Side-chain replacements in an antibody Fv directed at an S4 domain-containing protein

An arginine on a β-strand, with a charged tip and a long aliphatic stem, was the most distinctive residue of the site examined here. The target was an RNA-binding S4 domain-containing protein from Alphaproteobacteria, possibly represented by a single domain. All structures and outcomes were computed, with a prediction rather than an assay deciding each comparison.

Target sequence: MPETPTEGLRLDKWLWRARFFKTRGLAAKTAEKGFRLNGERSRKTHALVRPGDVLTFRQGAEVRVVRVRALGTRRGPAPEAATLFEDLDPPTAGAGR

Starting Fv: VH: EVQLVESGGGLIQPGGSLRLSCAASGFTFSQYHMSWVRQAPGKGLEWVSVINQFGRTYYADSVKGRFTISRDNSKNTLYLQMSSLRAEDTAVYYCARDELSGFDYWGQGTMVTVSS VL: DIQMTQSPFTLSASVGDRVTITCRASQSIDDDLNWYQQKPGKAPKLLIYAASILQSGVPSRFSGSESGTDFTLTISSLQPEDFATYYCQQNYTYSLTFGQGTKVEIK

Co-folded model of the target and the binder:
Amino acid sequence: MPETPTEGLRLDKWLWRARFFKTRGLAAKTAEKGFRLNGERSRKTHALVRPGDVLTFRQGAEVRVVRVRALGTRRGPAPEAATLFEDLDPPTAGAGR
Amino acid sequence: EVQLVESGGGLIQPGGSLRLSCAASGFTFSQYHMSWVRQAPGKGLEWVSVINQFGRTYYADSVKGRFTISRDNSKNTLYLQMSSLRAEDTAVYYCARDELSGFDYWGQGTMVTVSS
Amino acid sequence: DIQMTQSPFTLSASVGDRVTITCRASQSIDDDLNWYQQKPGKAPKLLIYAASILQSGVPSRFSGSESGTDFTLTISSLQPEDFATYYCQQNYTYSLTFGQGTKVEIK
Repeated sequence: MPETPTEGLRLDKWLWRARFFKTRGLAAKTAEKGFRLNGERSRKTHALVRPGDVLTFRQGAEVRVVRVRALGTRRGPAPEAATLFEDLDPPTAGAGR
Repeated sequence: EVQLVESGGGLIQPGGSLRLSCAASGFTFSQYHMSWVRQAPGKGLEWVSVINQFGRTYYADSVKGRFTISRDNSKNTLYLQMSSLRAEDTAVYYCARDELSGFDYWGQGTMVTVSS
Repeated sequence: DIQMTQSPFTLSASVGDRVTITCRASQSIDDDLNWYQQKPGKAPKLLIYAASILQSGVPSRFSGSESGTDFTLTISSLQPEDFATYYCQQNYTYSLTFGQGTKVEIK
């Protein structure tokens, strides 16, 4: 079962579940360099994210802006991971994930 | 291509008002923070104000209460309403995309001169 | 506010020289330090963010480093197009501040 909307999921774990990063450690290290949660800058990798939240974060050379759709229950394959978010500023070229 | 084009600068008397505009293109404007940065002639850069993607605003102390930043996402346009202008507000005003890691795109600026 | 103090204010150098510019923060800002290049009559250009990460398209002769509250921009071999004014800028708080600038001039 996905977590209830009130419980949230740690940012580093969610980024890993959504396959933005290959490891949870890399997600945490990247978040420690700064991200935005609902427009507010933060470095707290343990910050809780919930469905509806908007995240801005750096993935390699790109900045990603996504809305959390669901927290998920595991790091699944790419089609499953893609259901966890909505890309609010999709790359203009066919960028990989 | 990301482009930012400022307009609305000019000569104004102290105490006057002026509205600057910045037309944005080449990116999803509504999802980015946008800032104004100014540079007095022969001087360094000074951050003025930022508006985030949700409309929340922040101001430098030097302009707080006199300047209002705003955006119209349907027109891809950033604004700076300036009032109670002073001689020390004389500067080139730049529109900048306020990316998570810095100001990655800048306009070419518009000059505001406040003089009697 | 966090004050950013650059040194030197002006630097004369020749093509091929190694150039070093320093920026000191008045308090800890982690690696939230950006460097910009500005040529006369032009808008600034982002060179480095997060103290040491090169912006896309910036030549590898530019590098950034940090030690405590001291930040350094290095140009390993100065080129003719590098004569410009350089600014550091902290983005640790939402009240952003720039250094005073360092003008790099032809010797």

Binder residues carry the prefix H: (heavy chain) or L: (light chain), and target residues have none. Numbering runs sequentially along each chain rather than following an antibody scheme. Each variant was built on and compared with the reference, the best design up to that point. The first reference was the starting Fv, which could not be placed reliably on the target.

With H:H33E in CDR-H1, the binder was predicted to underperform the reference. The replacement exchanged an imidazole ring for a negative charge, but neither complex was modelled with enough certainty to trace the loss to a contact.

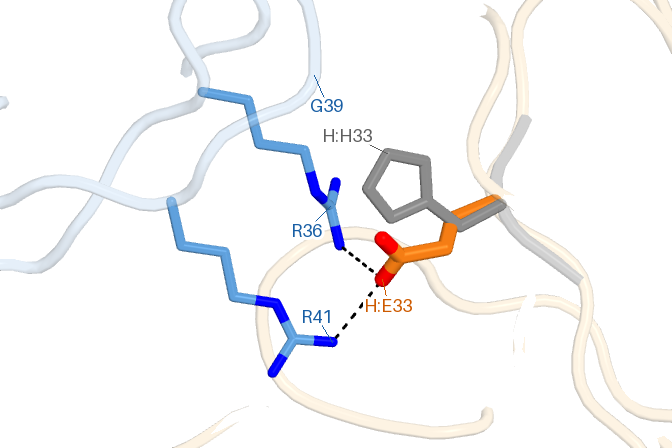
H:H33E with target R36, G39 and R41; in all close-ups the old side chain is gray, the new one orange and the target's residues blue. Only one of the repeated predictions is pictured each time, with dashes for its possible hydrogen bonds; the text counts only contacts that most of the models share.

The H:L100S variant, altered in CDR-H3, appeared in the model to be a weaker binder. Serine removed most of a hydrophobic side chain, although the binding mode remained unresolved and no lost contact could be identified.

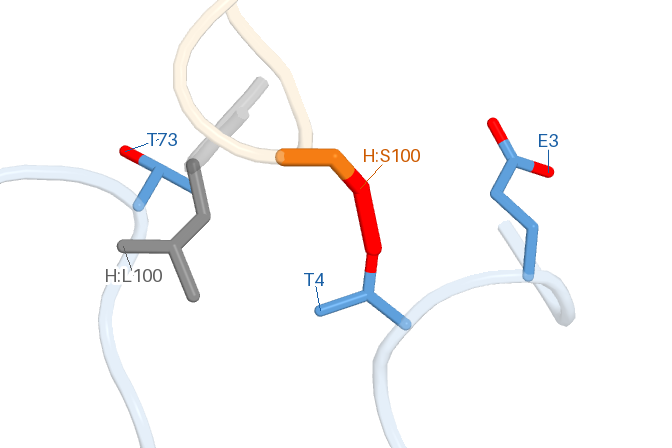
H:L100S with target E3, T4 and T73, the old binder laid onto the new pose.

The predicted effect of H:F54Y, which added a hydroxyl to an aromatic ring in CDR-H2, was to weaken the interaction. Placement was again too uncertain for a structural explanation, and the starting Fv remained the reference.

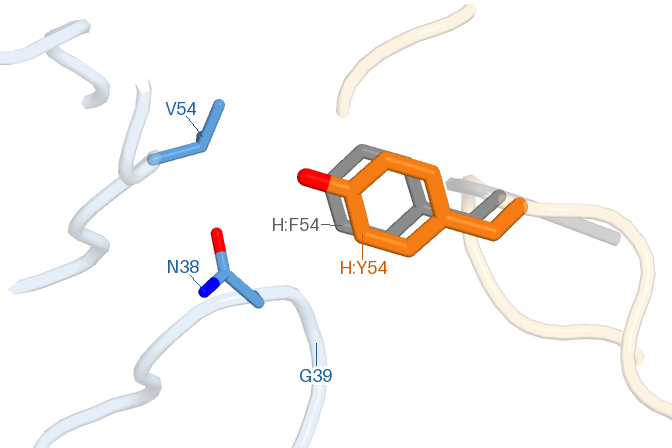
H:F54Y with target N38, G39 and V54.

With H:Q31V in CDR-H1, the binder was expected to outbind the reference. A defined binding mode emerged, in which the valine rested against V65 on a target strand. Exchanging a flexible, polar side chain for a compact, nonpolar one plausibly suited this hydrophobic spot. The variant became the reference.

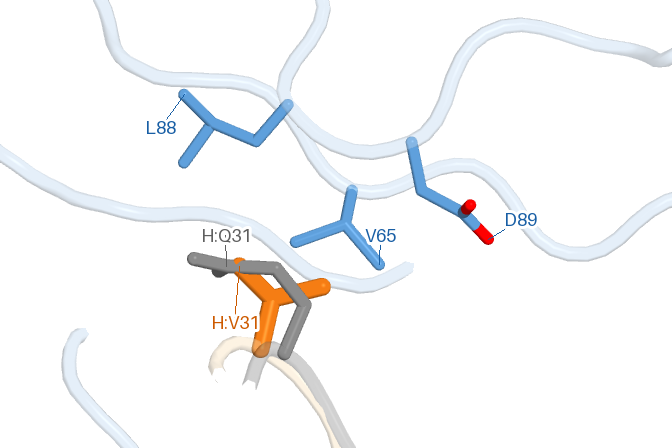
H:Q31V with target V65, L88 and D89.

Modelled with the target, the H:V31Y variant seemed a far weaker binder. The defined placement was lost, and with it the contact with V65. A large phenolic ring may not have fitted the space that valine occupied.

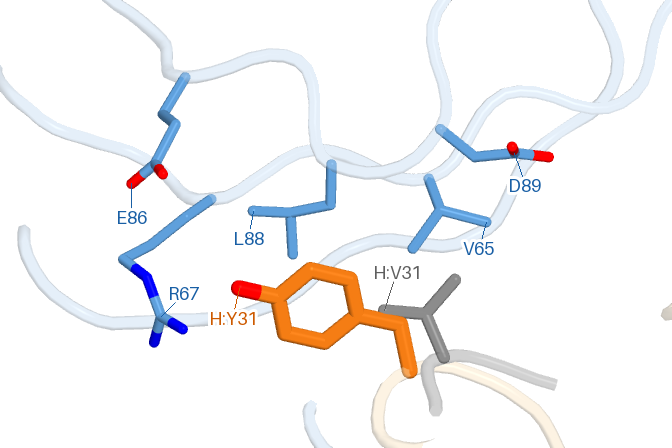
H:V31Y with target V65, R67, E86, L88 and D89.

H:Y32I, at the next position in CDR-H1, left the predicted interaction about the same. The tyrosine had lain against D89 and hydrogen-bonded to it, whereas isoleucine only grazed that residue. The hydrogen bond therefore seemed dispensable, but the replacement offered no clear gain and was not kept.

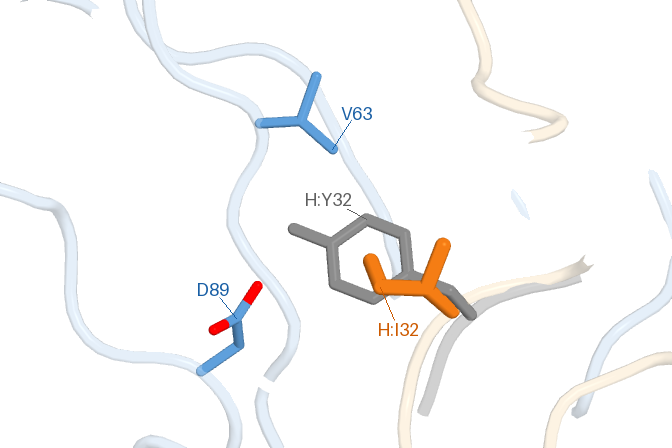
H:Y32I with target V63 and D89.

When H:V31M was included, the binder was predicted to fall behind the reference. Valine's contact with V65 gave way to an uncertain placement. Methionine is also nonpolar but is longer and more flexible, which suggested that hydrophobicity alone was insufficient here.

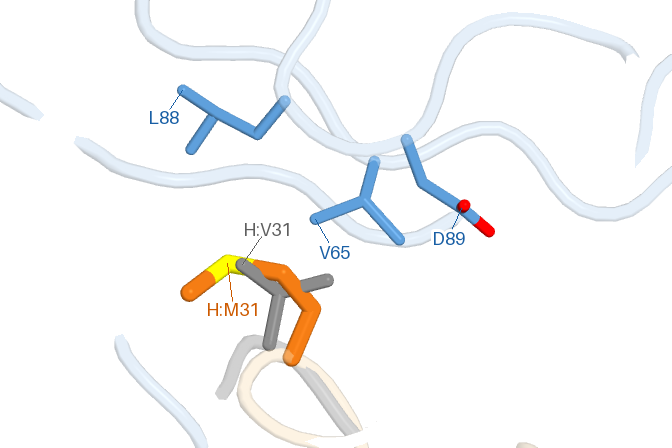
H:V31M with target V65, L88 and D89.

The H:V31L variant was likewise a weaker binder in the model. Although leucine is just one carbon larger, the binding mode seen with valine against V65 was no longer resolved. Together with glutamine, tyrosine and methionine, this pointed to a preference for a short, β-branched side chain. Valine was retained.

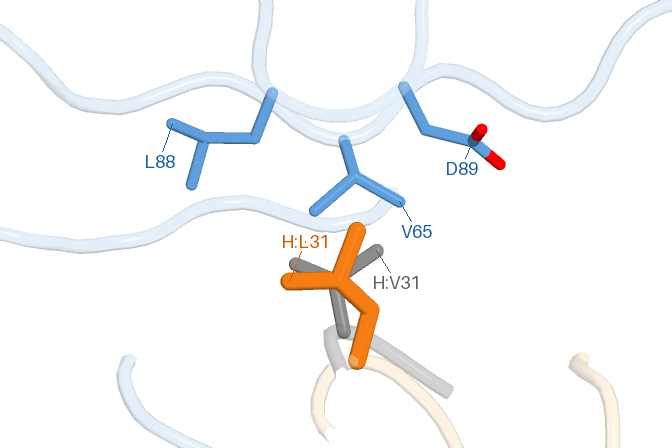
H:V31L with target V65, L88 and D89.

The computed effect of L:D31S in CDR-L1 was to strengthen the interaction. The aspartate had formed a salt bridge with R43 in a target loop, which serine only brushed, so the contacts did not explain the gain. One possibility was that crowding among the acidic side chains of L:D30, L:D31 and L:D32 had been relieved. This variant became the reference.

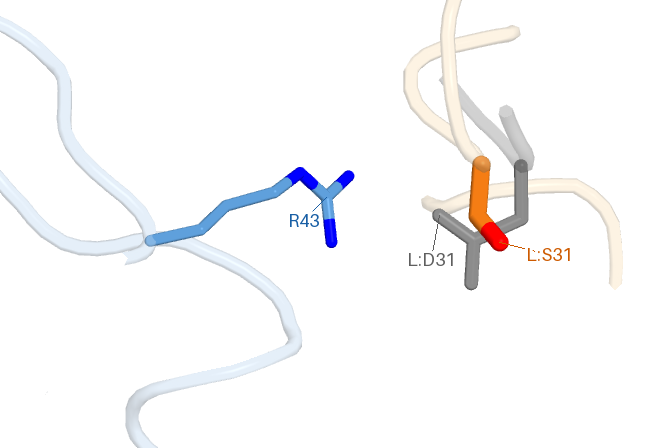
L:D31S with target R43.

Carrying H:L100F, the binder was expected to underperform the reference. The leucine had nestled against G34, F35, R36, T56 and F57, while its backbone hydrogen-bonded to R41. Phenylalanine kept all of this and also pressed against R41 and R58. Wider contact thus brought no benefit, perhaps because the rigid ring fitted less well. With the serine result, this suggested that a medium-sized aliphatic side chain suited the position.

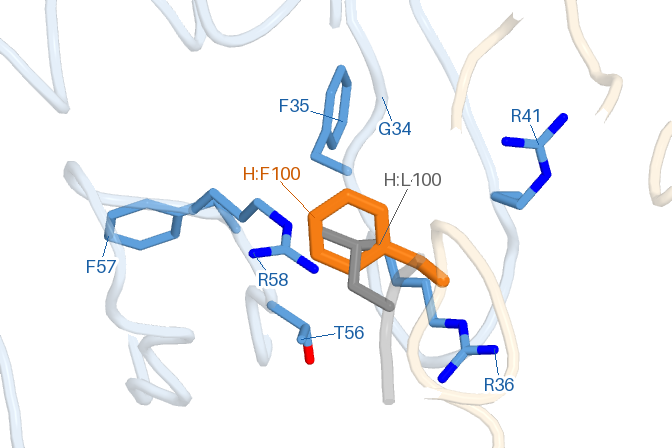
H:L100F with target G34, F35, R36, R41, T56, F57 and R58.

In the modelled complex, the H:H33Q variant seemed no different as a binder. Histidine had lain against R36 and G39; glutamine stayed against R36 and gained a hydrogen bond to it, but lost G39. These changes may have offset each other, and histidine was kept.

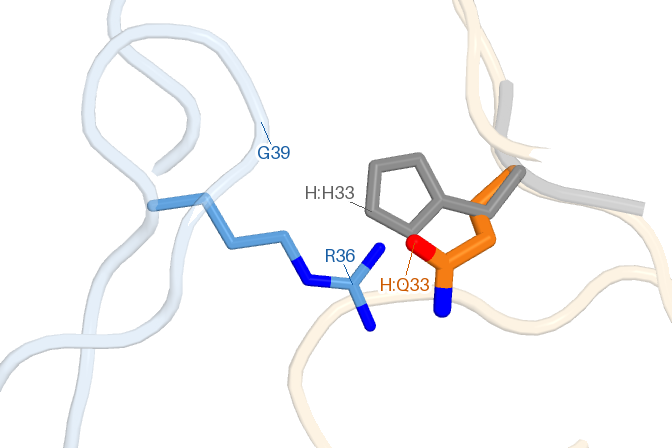
H:H33Q with target R36 and G39.

H:E99K, a charge reversal in CDR-H3, was predicted to strengthen the interaction greatly. The glutamate had contacted only V63. Lysine lay along V63, V65 and D89, formed a salt bridge with D89 and hydrogen-bonded to the backbone of V63, while its own backbone bonded to R36. Nearby, H:L100 gained contact with V63 and left G34, and the hydrogen bonds from H:Y32 to D89 and from the H:D98 backbone to R36 were lost. Lysine probably suited this spot because its aliphatic stem could cover the valines while its amine met the carboxylate, which glutamate would tend to repel. The variant became the reference.

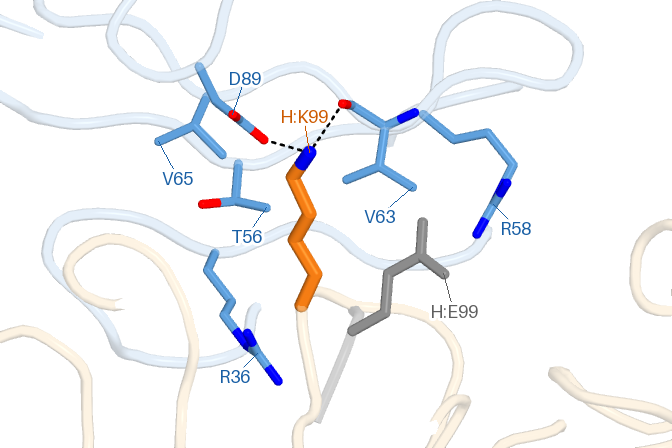
H:E99K with target R36, T56, R58, V63, V65 and D89.

With H:N52L in CDR-H2, the binder was predicted to fall far behind the reference. Both side chains made only glancing contact with G39 and E40, and the differences lay elsewhere. H:K99 lost its hydrogen bond to the V63 backbone, L:Y49 lost its bond to R58, and H:V31 left D89. Meanwhile, H:T28 bonded to the L88 backbone, and H:Y32 settled against D89 with a hydrogen bond. The asparagine may have supported the shape of its loop, so that replacing it shifted the wider interface.

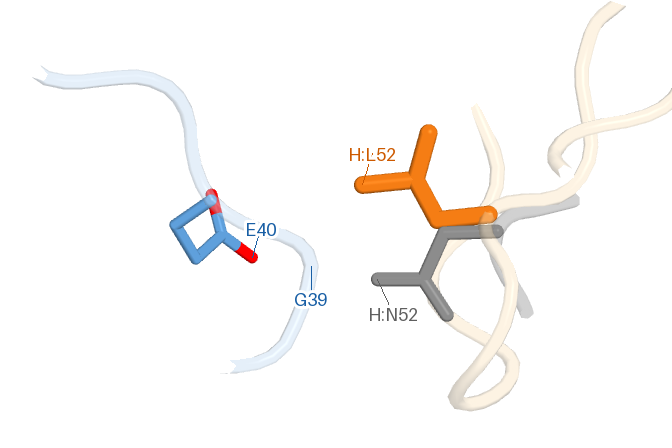
H:N52L with target G39 and E40.

The L:S31D variant, which returned aspartate to CDR-L1, appeared a weaker binder when modelled. Serine's marginal contact with R43 became a salt bridge again, so the contacts still did not account for the outcome. The preference for serine had now held both with and without H:K99, and serine was retained.

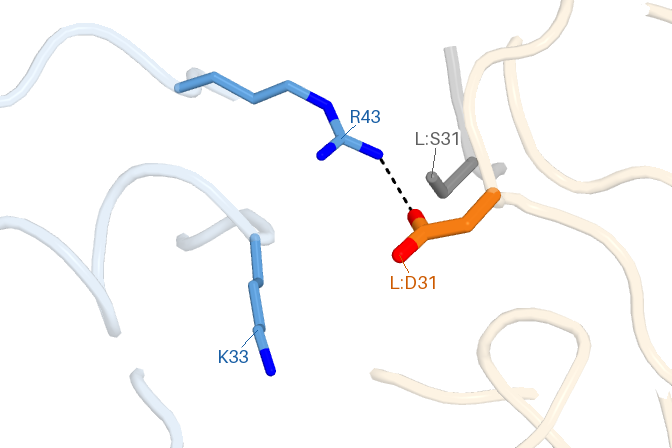
L:S31D with target K33 and R43.

H:Y58E in CDR-H2 left the computed interaction essentially unchanged. The tyrosine had only skimmed E40, and glutamate made no persistent contact with the target. The position seemed peripheral, and the replacement was not carried forward.

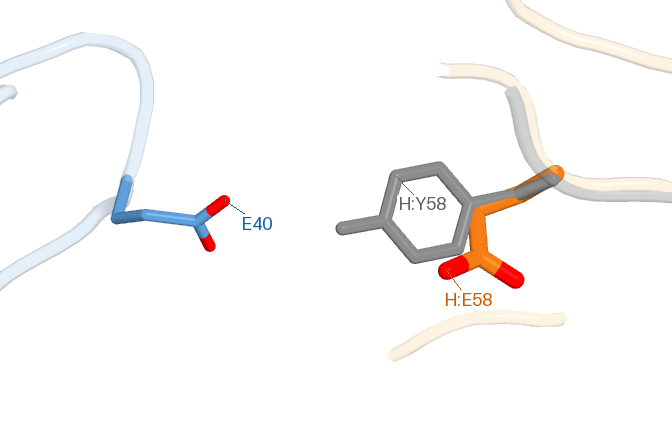
H:Y58E with target E40.

The best design overall combined H:Q31V, L:D31S and H:E99K. It was predicted to bind far better than the starting Fv, and its interface was modelled with moderate confidence.

Final Fv: VH: EVQLVESGGGLIQPGGSLRLSCAASGFTFSVYHMSWVRQAPGKGLEWVSVINQFGRTYYADSVKGRFTISRDNSKNTLYLQMSSLRAEDTAVYYCARDKLSGFDYWGQGTMVTVSS VL: DIQMTQSPFTLSASVGDRVTITCRASQSIDSDLNWYQQKPGKAPKLLIYAASILQSGVPSRFSGSESGTDFTLTISSLQPEDFATYYCQQNYTYSLTFGQGTKVEIK

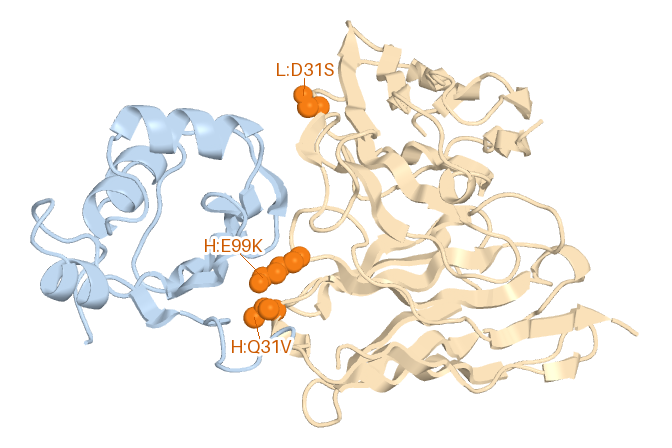
The whole final complex, with the target pale blue, the binder pale orange and the side chains that differ from the start as orange spheres.

Against this target, the predictions favored close-fitting aliphatic side chains on the strands and complementary charges around them. These were valine at H:31 against V65, L88 and D89; lysine at H:99, reaching across V63 and V65 to D89; and leucine at H:100 against F35, R36, T56, F57 and V63. R36 also met H:H33, where neutral glutamine was tolerated, and formed a salt bridge with H:D98. H:F54 covered N38, G39 and V54.

Other polar contacts appeared in the final model but were not tested by replacement. L:D30 paired with R43, L:D32 with R41 and R43, and H:R56 with E40. Hydrogen bonds linked H:S101 and L:Y49 to R58, H:T28 to D89, and L:Y94 to the G39 backbone.

The predictions disfavored the larger side chains tried at H:31, glutamate at H:99, phenylalanine at H:100, leucine in place of H:N52, and aspartate rather than serine at L:31, despite its salt bridge. Glutamate at H:33, tyrosine at H:54 and serine at H:100 were also disfavored, although these were tried only before a binding mode had been resolved.